Student: What is the target, and where does the binder sit?

Tutor: It is a NADAR domain-containing protein from Actinomycetes. The site is mostly loops, rich in tryptophan, histidine, proline and positively charged residues. All structures and outcomes here are computed, not measured.

Student: The target sequence is MLGAGRSPGRVAYRNRPGERQSTHVSLTGKPCLLDARVSRGEMAGCGTVVGMSDELALPLSVDEAVAAEKSGRRLKYLYFWGHRPARGGGVGPGCLSQWWPGAFSEDGHTYASAEHYMMAHKAWLFGDEASAAAILAAGHPRDAKNLGRAVRGFDQAVWESRRFDIVVRGNVAKFGQQPELLGFLLSTGDRVLVEASPHDRVWGIGLSAGDDRAASPTTWQGLNLLGFALMSARTTLRANHPTDLRTT

The starting 70-residue minibinder is MRWPFSDEFSRRVRRIVRRARDEDDLVRRLRELLDGADGDDWAEVHQVLLDEGFTEREVAAIFRRVERLR

Computed backbone of the complex, before any changes:
């Protein structure tokens, strides 16, 4: 067990890559939403002593991906964008989208998609119960997103400090409750998941998969928060389903 | 598998794609459609173009043209 480095006893307390500052100034002069102070409070077991050959931890931020690449590590990437079913209508990379249709439940609520989950929890974070109810009832993730934009009492800094963990938790529930989705997510192995959305610099990389700049995190134009949140969910779910899903 | 309520935006995109005379016309119509659009609008156009038979490379080239300002 590589995690046996718990002999320091307090190492898990120091694995805080989410405290890193990330500042981005828009080239168009518009406010930039790439400020990525990210919390990854699920760092249980990640506090082990790290050597190059012994460290299996994957990057969970652009800065960590850049550092890994600069150290000579060859990261494997899976690019996804949109909620399109696989050829033949089955589960493929489109299931990684927040807009993938497939209801799941948590704590007595049912969410039609991961977007509904994120927006409902945004509304609850700011005490906007009316928006949360409307979001849960929305028939389409576009409506949920638009309702989330109108959440009363919104505070950008608070949202930025909580949105990553909210999306991780939502995706743990989504993928944990739908066996075909869980199978797909776990099949991605140790790939860095990359949302190649050319127009989303917060959740994606701000580039399409066909753009040469998508090949290296040094030239990404976005934070890839969804990609990293999915990797966090993947780690959690692998730990929660160590035998049953691997034998099928 | 699709959302049960195909939204009006997706239907409008499909109409544009199917009625465009050539790529120049498609780019012009999409530029008009996507003026002020957010990332999810762009994702839906991407999905519709793939469904209509465009390759990822073709969609990327079209999007680069749509983004260019005159």

Take histidine in place of binder Asp41, which pairs with target Arg142, and valine in place of Leu50, which rests against target Arg84. Would this variant lose grip?

Tutor: Yes, its predicted grip loosens, and no reliable pose emerges. Losing a negative charge and shortening a packing side chain could both hurt. The starting design remains the incumbent, our best so far, on which each variant is built.

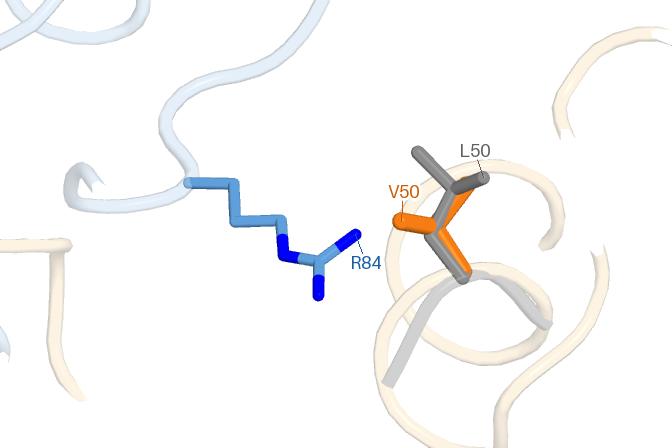
Valine (orange) in place of binder Leu50 (gray), overlaid on the earlier pose beside target Arg84 (blue). Throughout, dashed lines are the polar contacts of just the one model drawn; the text goes by what most predictions agree on, which may be fewer bonds.

Student: Binder Trp3 hydrogen-bonds to the target's Trp99 backbone and lies against Pro101, Ala112, Ser113, His140 and Pro141. Binder Glu67 hydrogen-bonds to target His199. What are aspartate in place of Trp3 and glutamine in place of Glu67 likely to do to binding?

Tutor: Likely diminish it, by prediction. The placement becomes uncertain, perhaps partly because aspartate cannot cover the surface tryptophan does.

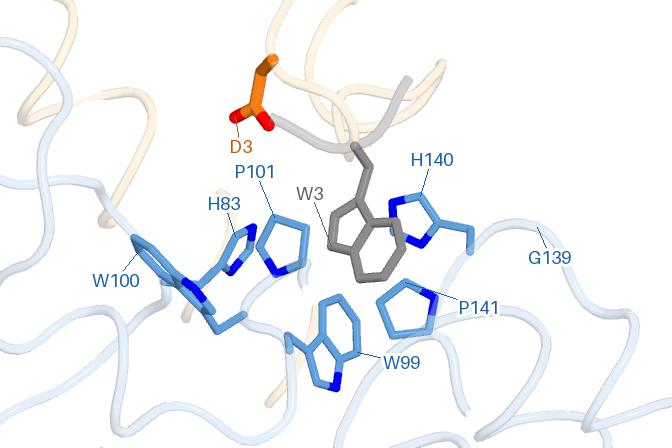
Aspartate in place of binder Trp3, overlaid on the earlier pose near target Trp99, Pro101 and His140.

Student: Does aspartate in place of Glu44, with glutamate in place of Asp51, leave binding intact? Glu44 grazes target His83 and Arg142; Asp51 pairs with target Arg84.

Tutor: Yes, predicted binding is essentially untouched, so the incumbent stays. Asp44 meets target Trp99 and forms a salt bridge with Arg142, while Glu51 loses the Arg84 bridge. Gains and losses may cancel.

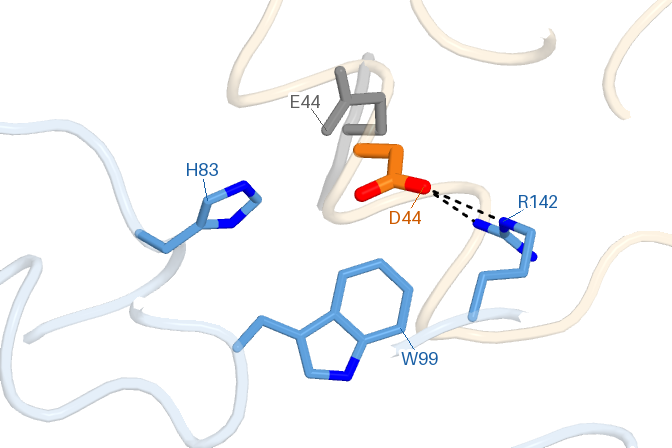
Aspartate in place of binder Glu44, with target His83, Trp99 and Arg142.

Student: Binder Asp40 touches target Trp99 and pairs with Lys145. Would proline in place of Asp40, with glutamine in place of the lightly engaged Glu44, count as affinity-maturing?

Tutor: No, predicted affinity erodes, with no dependable pose. Both replacements remove negative charge facing a positive patch, and proline may also disturb the helix.

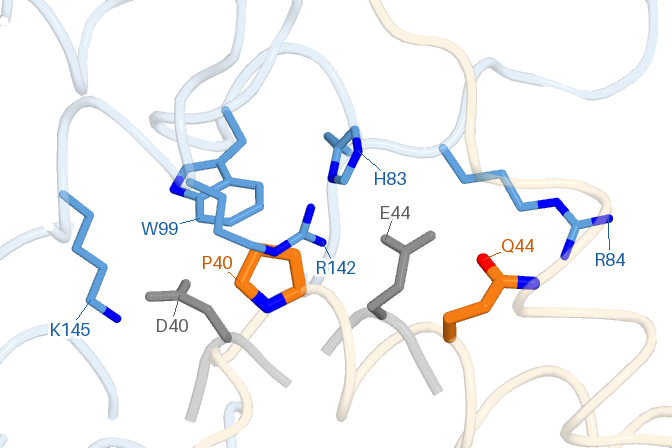
Proline and glutamine in place of binder Asp40 and Glu44, with target Trp99, Arg142 and Lys145.

Student: Would grip suffer with leucine in place of the well-nestled Trp3, and isoleucine in place of His46, which leans on target Trp81?

Tutor: No, modelled grip stays about the same. Ile46 still meets Trp81, while Leu3 only skims target Pro101. The binder adopts a different pose, which may offset the lost tryptophan contacts.

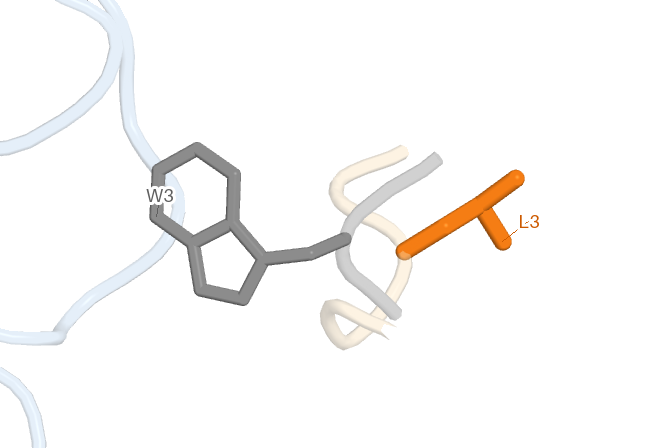
Leucine in place of binder Trp3, with the old binder overlaid on the new pose.

Student: At those same contacts, what are glutamate in place of Trp3 and valine in place of His46 likely to do?

Tutor: Likely nothing to predicted binding. Val46 keeps target Trp81 and Glu3 hardly engages, but binder Phe5 settles against target Pro101, Ser113 and His140, plausibly standing in for tryptophan.

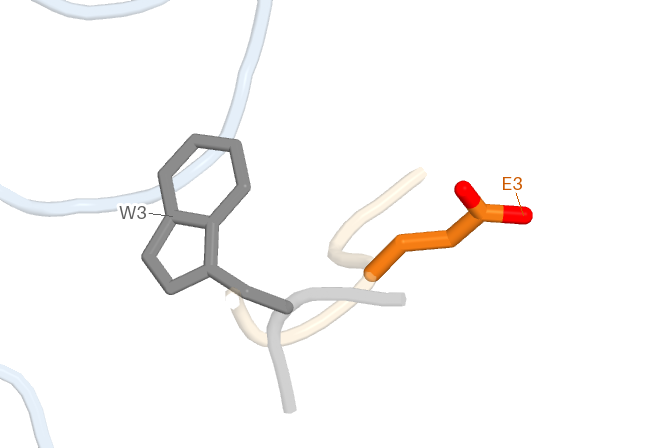
Glutamate in place of binder Trp3, with the old binder overlaid on the new pose.

Student: Does serine in place of Asp22, with methionine in place of Ala43, leave binding intact? Asp22 has no consistent partner; Ala43 touches target Trp81.

Tutor: Yes, and predicted binding improves greatly, making this the incumbent. Met43 spans target Trp81, Gly82 and Trp99, while Ser22 merely brushes target Tyr13. The long, flexible side chain probably fills space alanine leaves empty, though the pose also shifts, adding contacts with target Val11 and Tyr13.

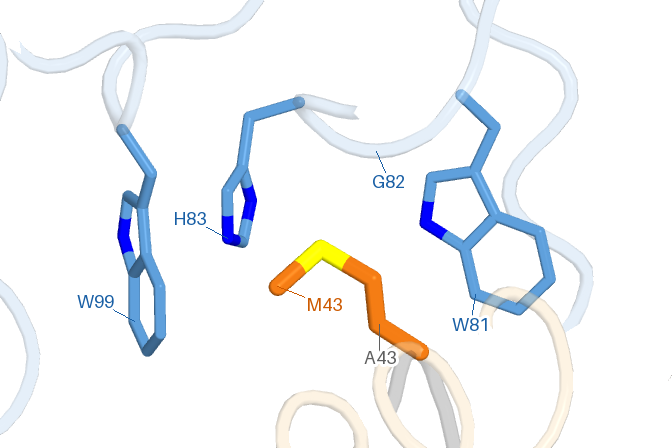
Methionine in place of binder Ala43, old binder overlaid on the new pose, with target Trp81, Gly82 and Trp99.

Student: Would glutamate in place of binder Met1, with phenylalanine in place of Trp3, mature affinity? Met1 now grazes target Pro101 and Gly102; Trp3 retains its original partners.

Tutor: No, computed affinity erodes. Glu1 finds no lasting partner, and Phe3 moves to target His83, Arg84 and Pro85. Phenylalanine lacks tryptophan's ring hydrogen-bond donor, but so do the tolerated leucine and glutamate, so that alone cannot explain it.

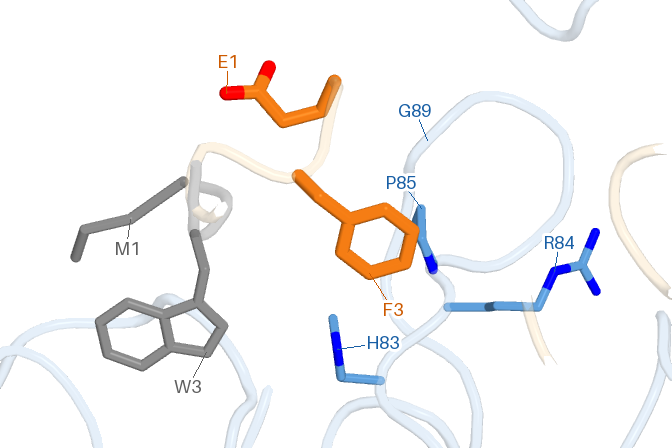
Glutamate and phenylalanine in place of binder Met1 and Trp3, old binder overlaid on the new pose, with target His83, Arg84 and Pro85.

Student: Would grip loosen with methionine in place of Arg57, which skims target Gly210, and aspartate in place of Glu67, bonded to target His199?

Tutor: Yes, predicted grip loosens. Both contacts survive, so they explain little. The shifted pose gives up packing against target Val11 and Tyr13, which may matter.

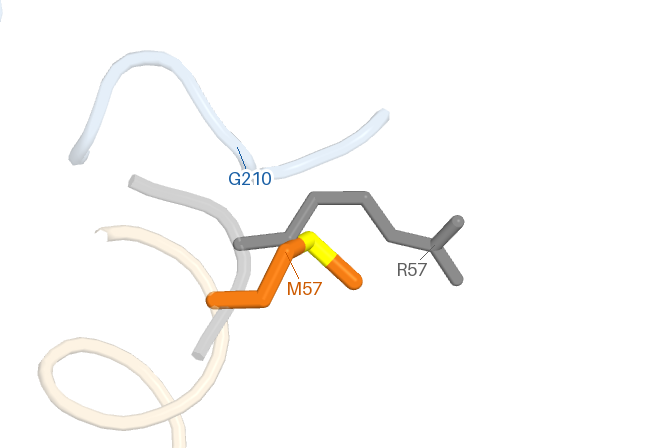
Methionine in place of binder Arg57, with target Gly210.

Student: What are lysine in place of Arg2 and tryptophan in place of Arg21 likely to do? The arginines touch target Pro85 and target Met1, respectively.

Tutor: They are predicted to diminish binding sharply. Lys2 only brushes target Pro101, Trp21 has no stable partner, and contacts with target Arg10, Val11 and Tyr13 are lost. Either replacement could be unsettling the pose.

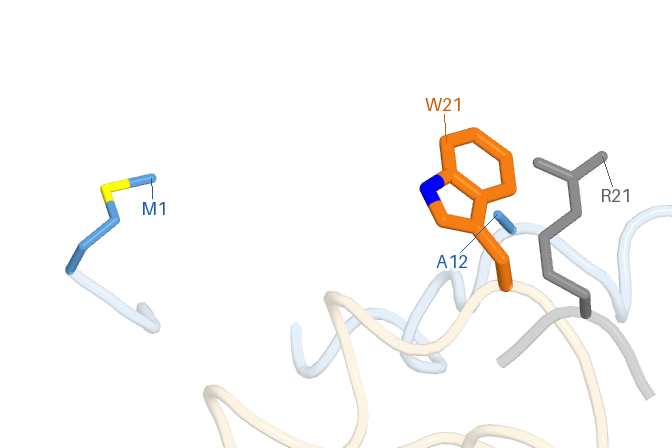
Tryptophan in place of binder Arg21, with target Met1 and Ala12.

Student: Does threonine in place of Asp7, currently without a steady partner, and isoleucine in place of Ala60, against target Gly210, leave binding intact?

Tutor: Yes, and modelled binding improves, so both join the incumbent. Thr7 lies against target His140 and Arg142, while Ile60 makes no consistent contact. Binder Phe9 also reaches Arg142, and binder Asp38 switches from Arg142 to target Lys145. Better seating here may explain the gain, though neither replacement is tested alone.

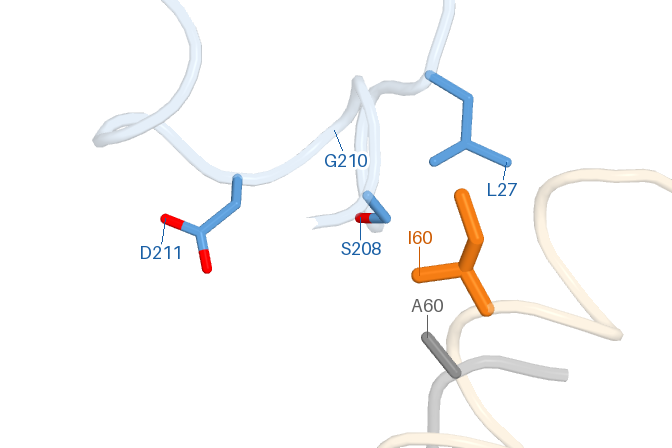
Isoleucine in place of binder Ala60, with target Ser208, Gly210 and Asp211.

Student: Binder Arg2 touches target Pro85 and sits near the similarly charged Arg84, which pairs with binder Asp51. Would glutamate in place of both Arg2 and Asp51 be affinity-maturing?

Tutor: No, predicted affinity erodes severely. Glu2 disengages, and Glu51 loses the salt bridge. Relieving repulsion apparently cannot repay those losses. Glu51 is tolerated earlier alongside Asp44, so position 2 or the context may matter more.

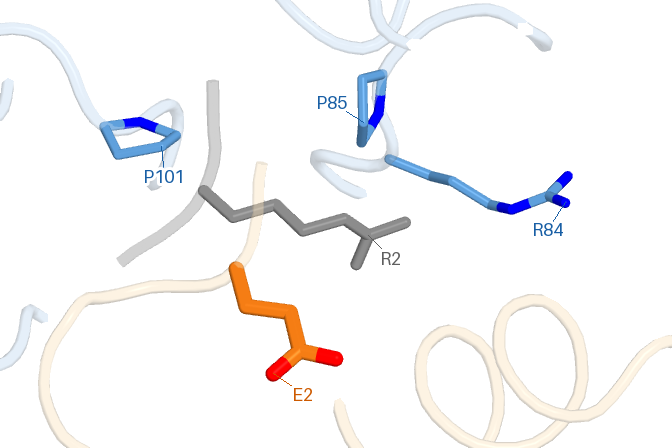
Glutamate in place of binder Arg2, with target Arg84, Pro85 and Pro101.

Student: Would a variant lose grip with tyrosine in place of Met43 and aspartate in place of Glu67? Met43 covers target Trp81, Gly82, His83 and Trp99; Glu67 holds target His199.

Tutor: Yes, computed grip loosens greatly. Tyr43 keeps those partners and adds hydrogen bonds to target His83 and Ser97, while Asp67 retains His199. However, binder Trp42 loses target Trp81, and binder Gln47 loses a hydrogen bond to His83. The rigid ring may crowd its neighbors, though Asp67 appears in another weakened variant too.

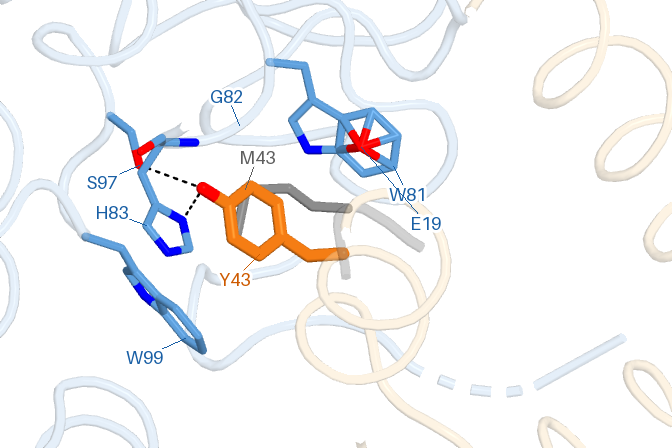
Tyrosine in place of binder Met43, with target Trp81, His83, Ser97 and Trp99.

Student: What are glutamate in place of Gln47 and lysine in place of the unengaged Arg57 likely to do? Gln47 lies along target Gly82, His83 and Arg84, hydrogen-bonding to His83's backbone and side chain.

Tutor: Likely nothing to modelled binding. Glu47 loses the side-chain bond but keeps the packing and backbone bond, which may suffice. Lys57 stays unengaged.

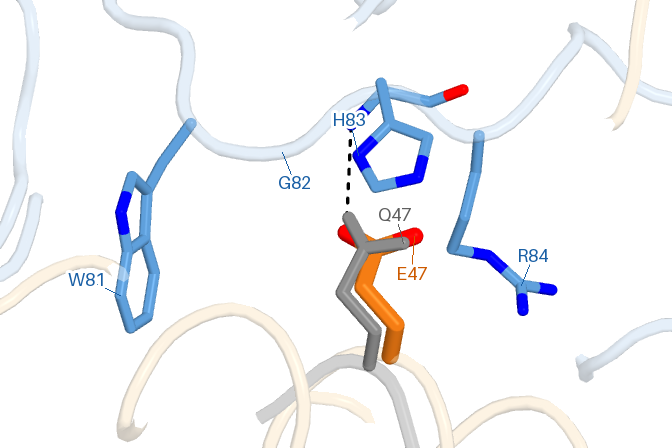
Glutamate in place of binder Gln47, with target Gly82, His83 and Arg84.

Student: Does alanine in place of Gly39, with arginine in place of His46, leave binding intact? Gly39 shares a backbone hydrogen bond with target His199; His46 rests on target Trp81.

Tutor: Yes, it is predicted to be essentially untouched. Ala39 trades that bond for packing against target His199 and Asp200, while Arg46 adds a bond to Trp81's backbone, perhaps an even exchange.

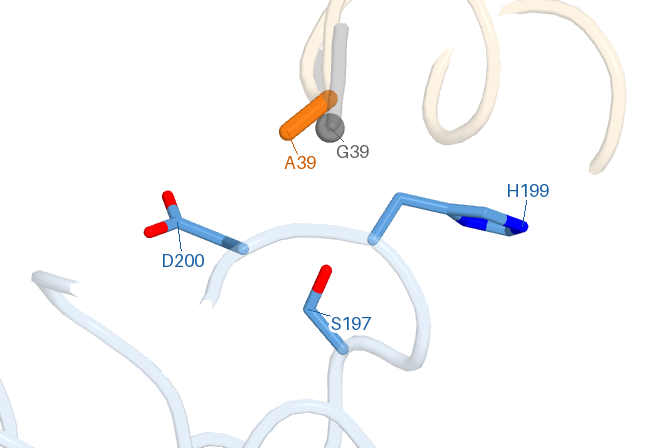
Alanine in place of binder Gly39, with target Ser197, His199 and Asp200.

Student: Would aspartate in place of both Ser22, now without a partner, and Gln47, bonded to target His83, mature affinity?

Tutor: No, predicted affinity stays flat. Asp47 keeps target Gly82, Arg84 and the His83 backbone bond, while Asp22 stays unengaged. Restoring Asp22 without evident cost suggests Met43 drives their earlier shared gain.

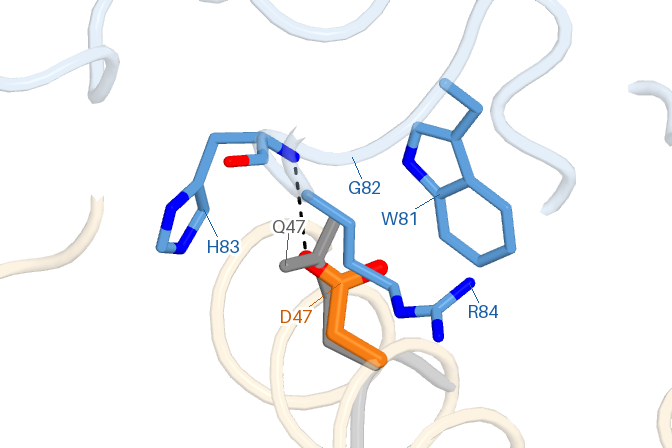
Aspartate in place of binder Gln47, old binder overlaid on the new pose, with target Gly82, His83 and Arg84.

Student: Which design comes out best?

Tutor: The one carrying Thr7, Ser22, Met43 and Ile60, predicted to bind far better than the start: MRWPFSTEFSRRVRRIVRRARSEDDLVRRLRELLDGADGDDWMEVHQVLLDEGFTEREVIAIFRRVERLR

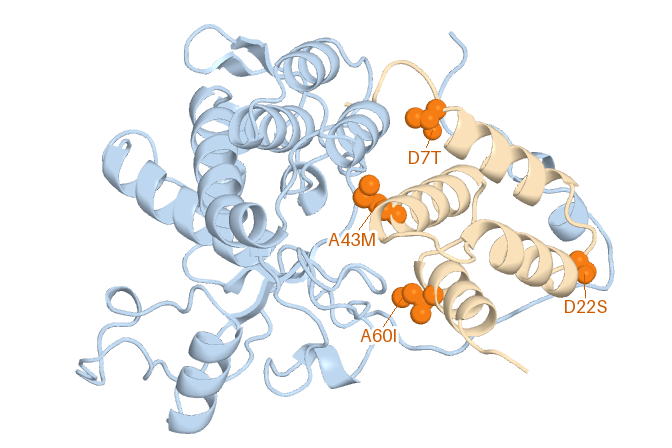
The final complex, with the target pale blue, the binder pale orange and side chains differing from the start as orange spheres.

Student: What does this target want from a binder?

Tutor: The predictions favor a helix with flexible, hydrophobic methionine at position 43, against target Trp81 and Trp99. Around it, binder Asp38, Asp40, Asp41 and Glu44 meet the positive patch of target Arg142, Lys145 and Arg149, while binder Leu50 and Asp51 hold target Arg84. Binder Trp3, Phe5 and Thr7 cover the surface around target His140, and binder Trp42 and Glu67 engage target His199. Positions 46 and 47 tolerate several side chains that preserve packing.

Although paired replacements blur individual blame, the predictions favor keeping binder Arg2, Arg21 and Glu67, and disfavor removing the acids at 40 and 41 or putting tyrosine at 43, even for extra hydrogen bonds.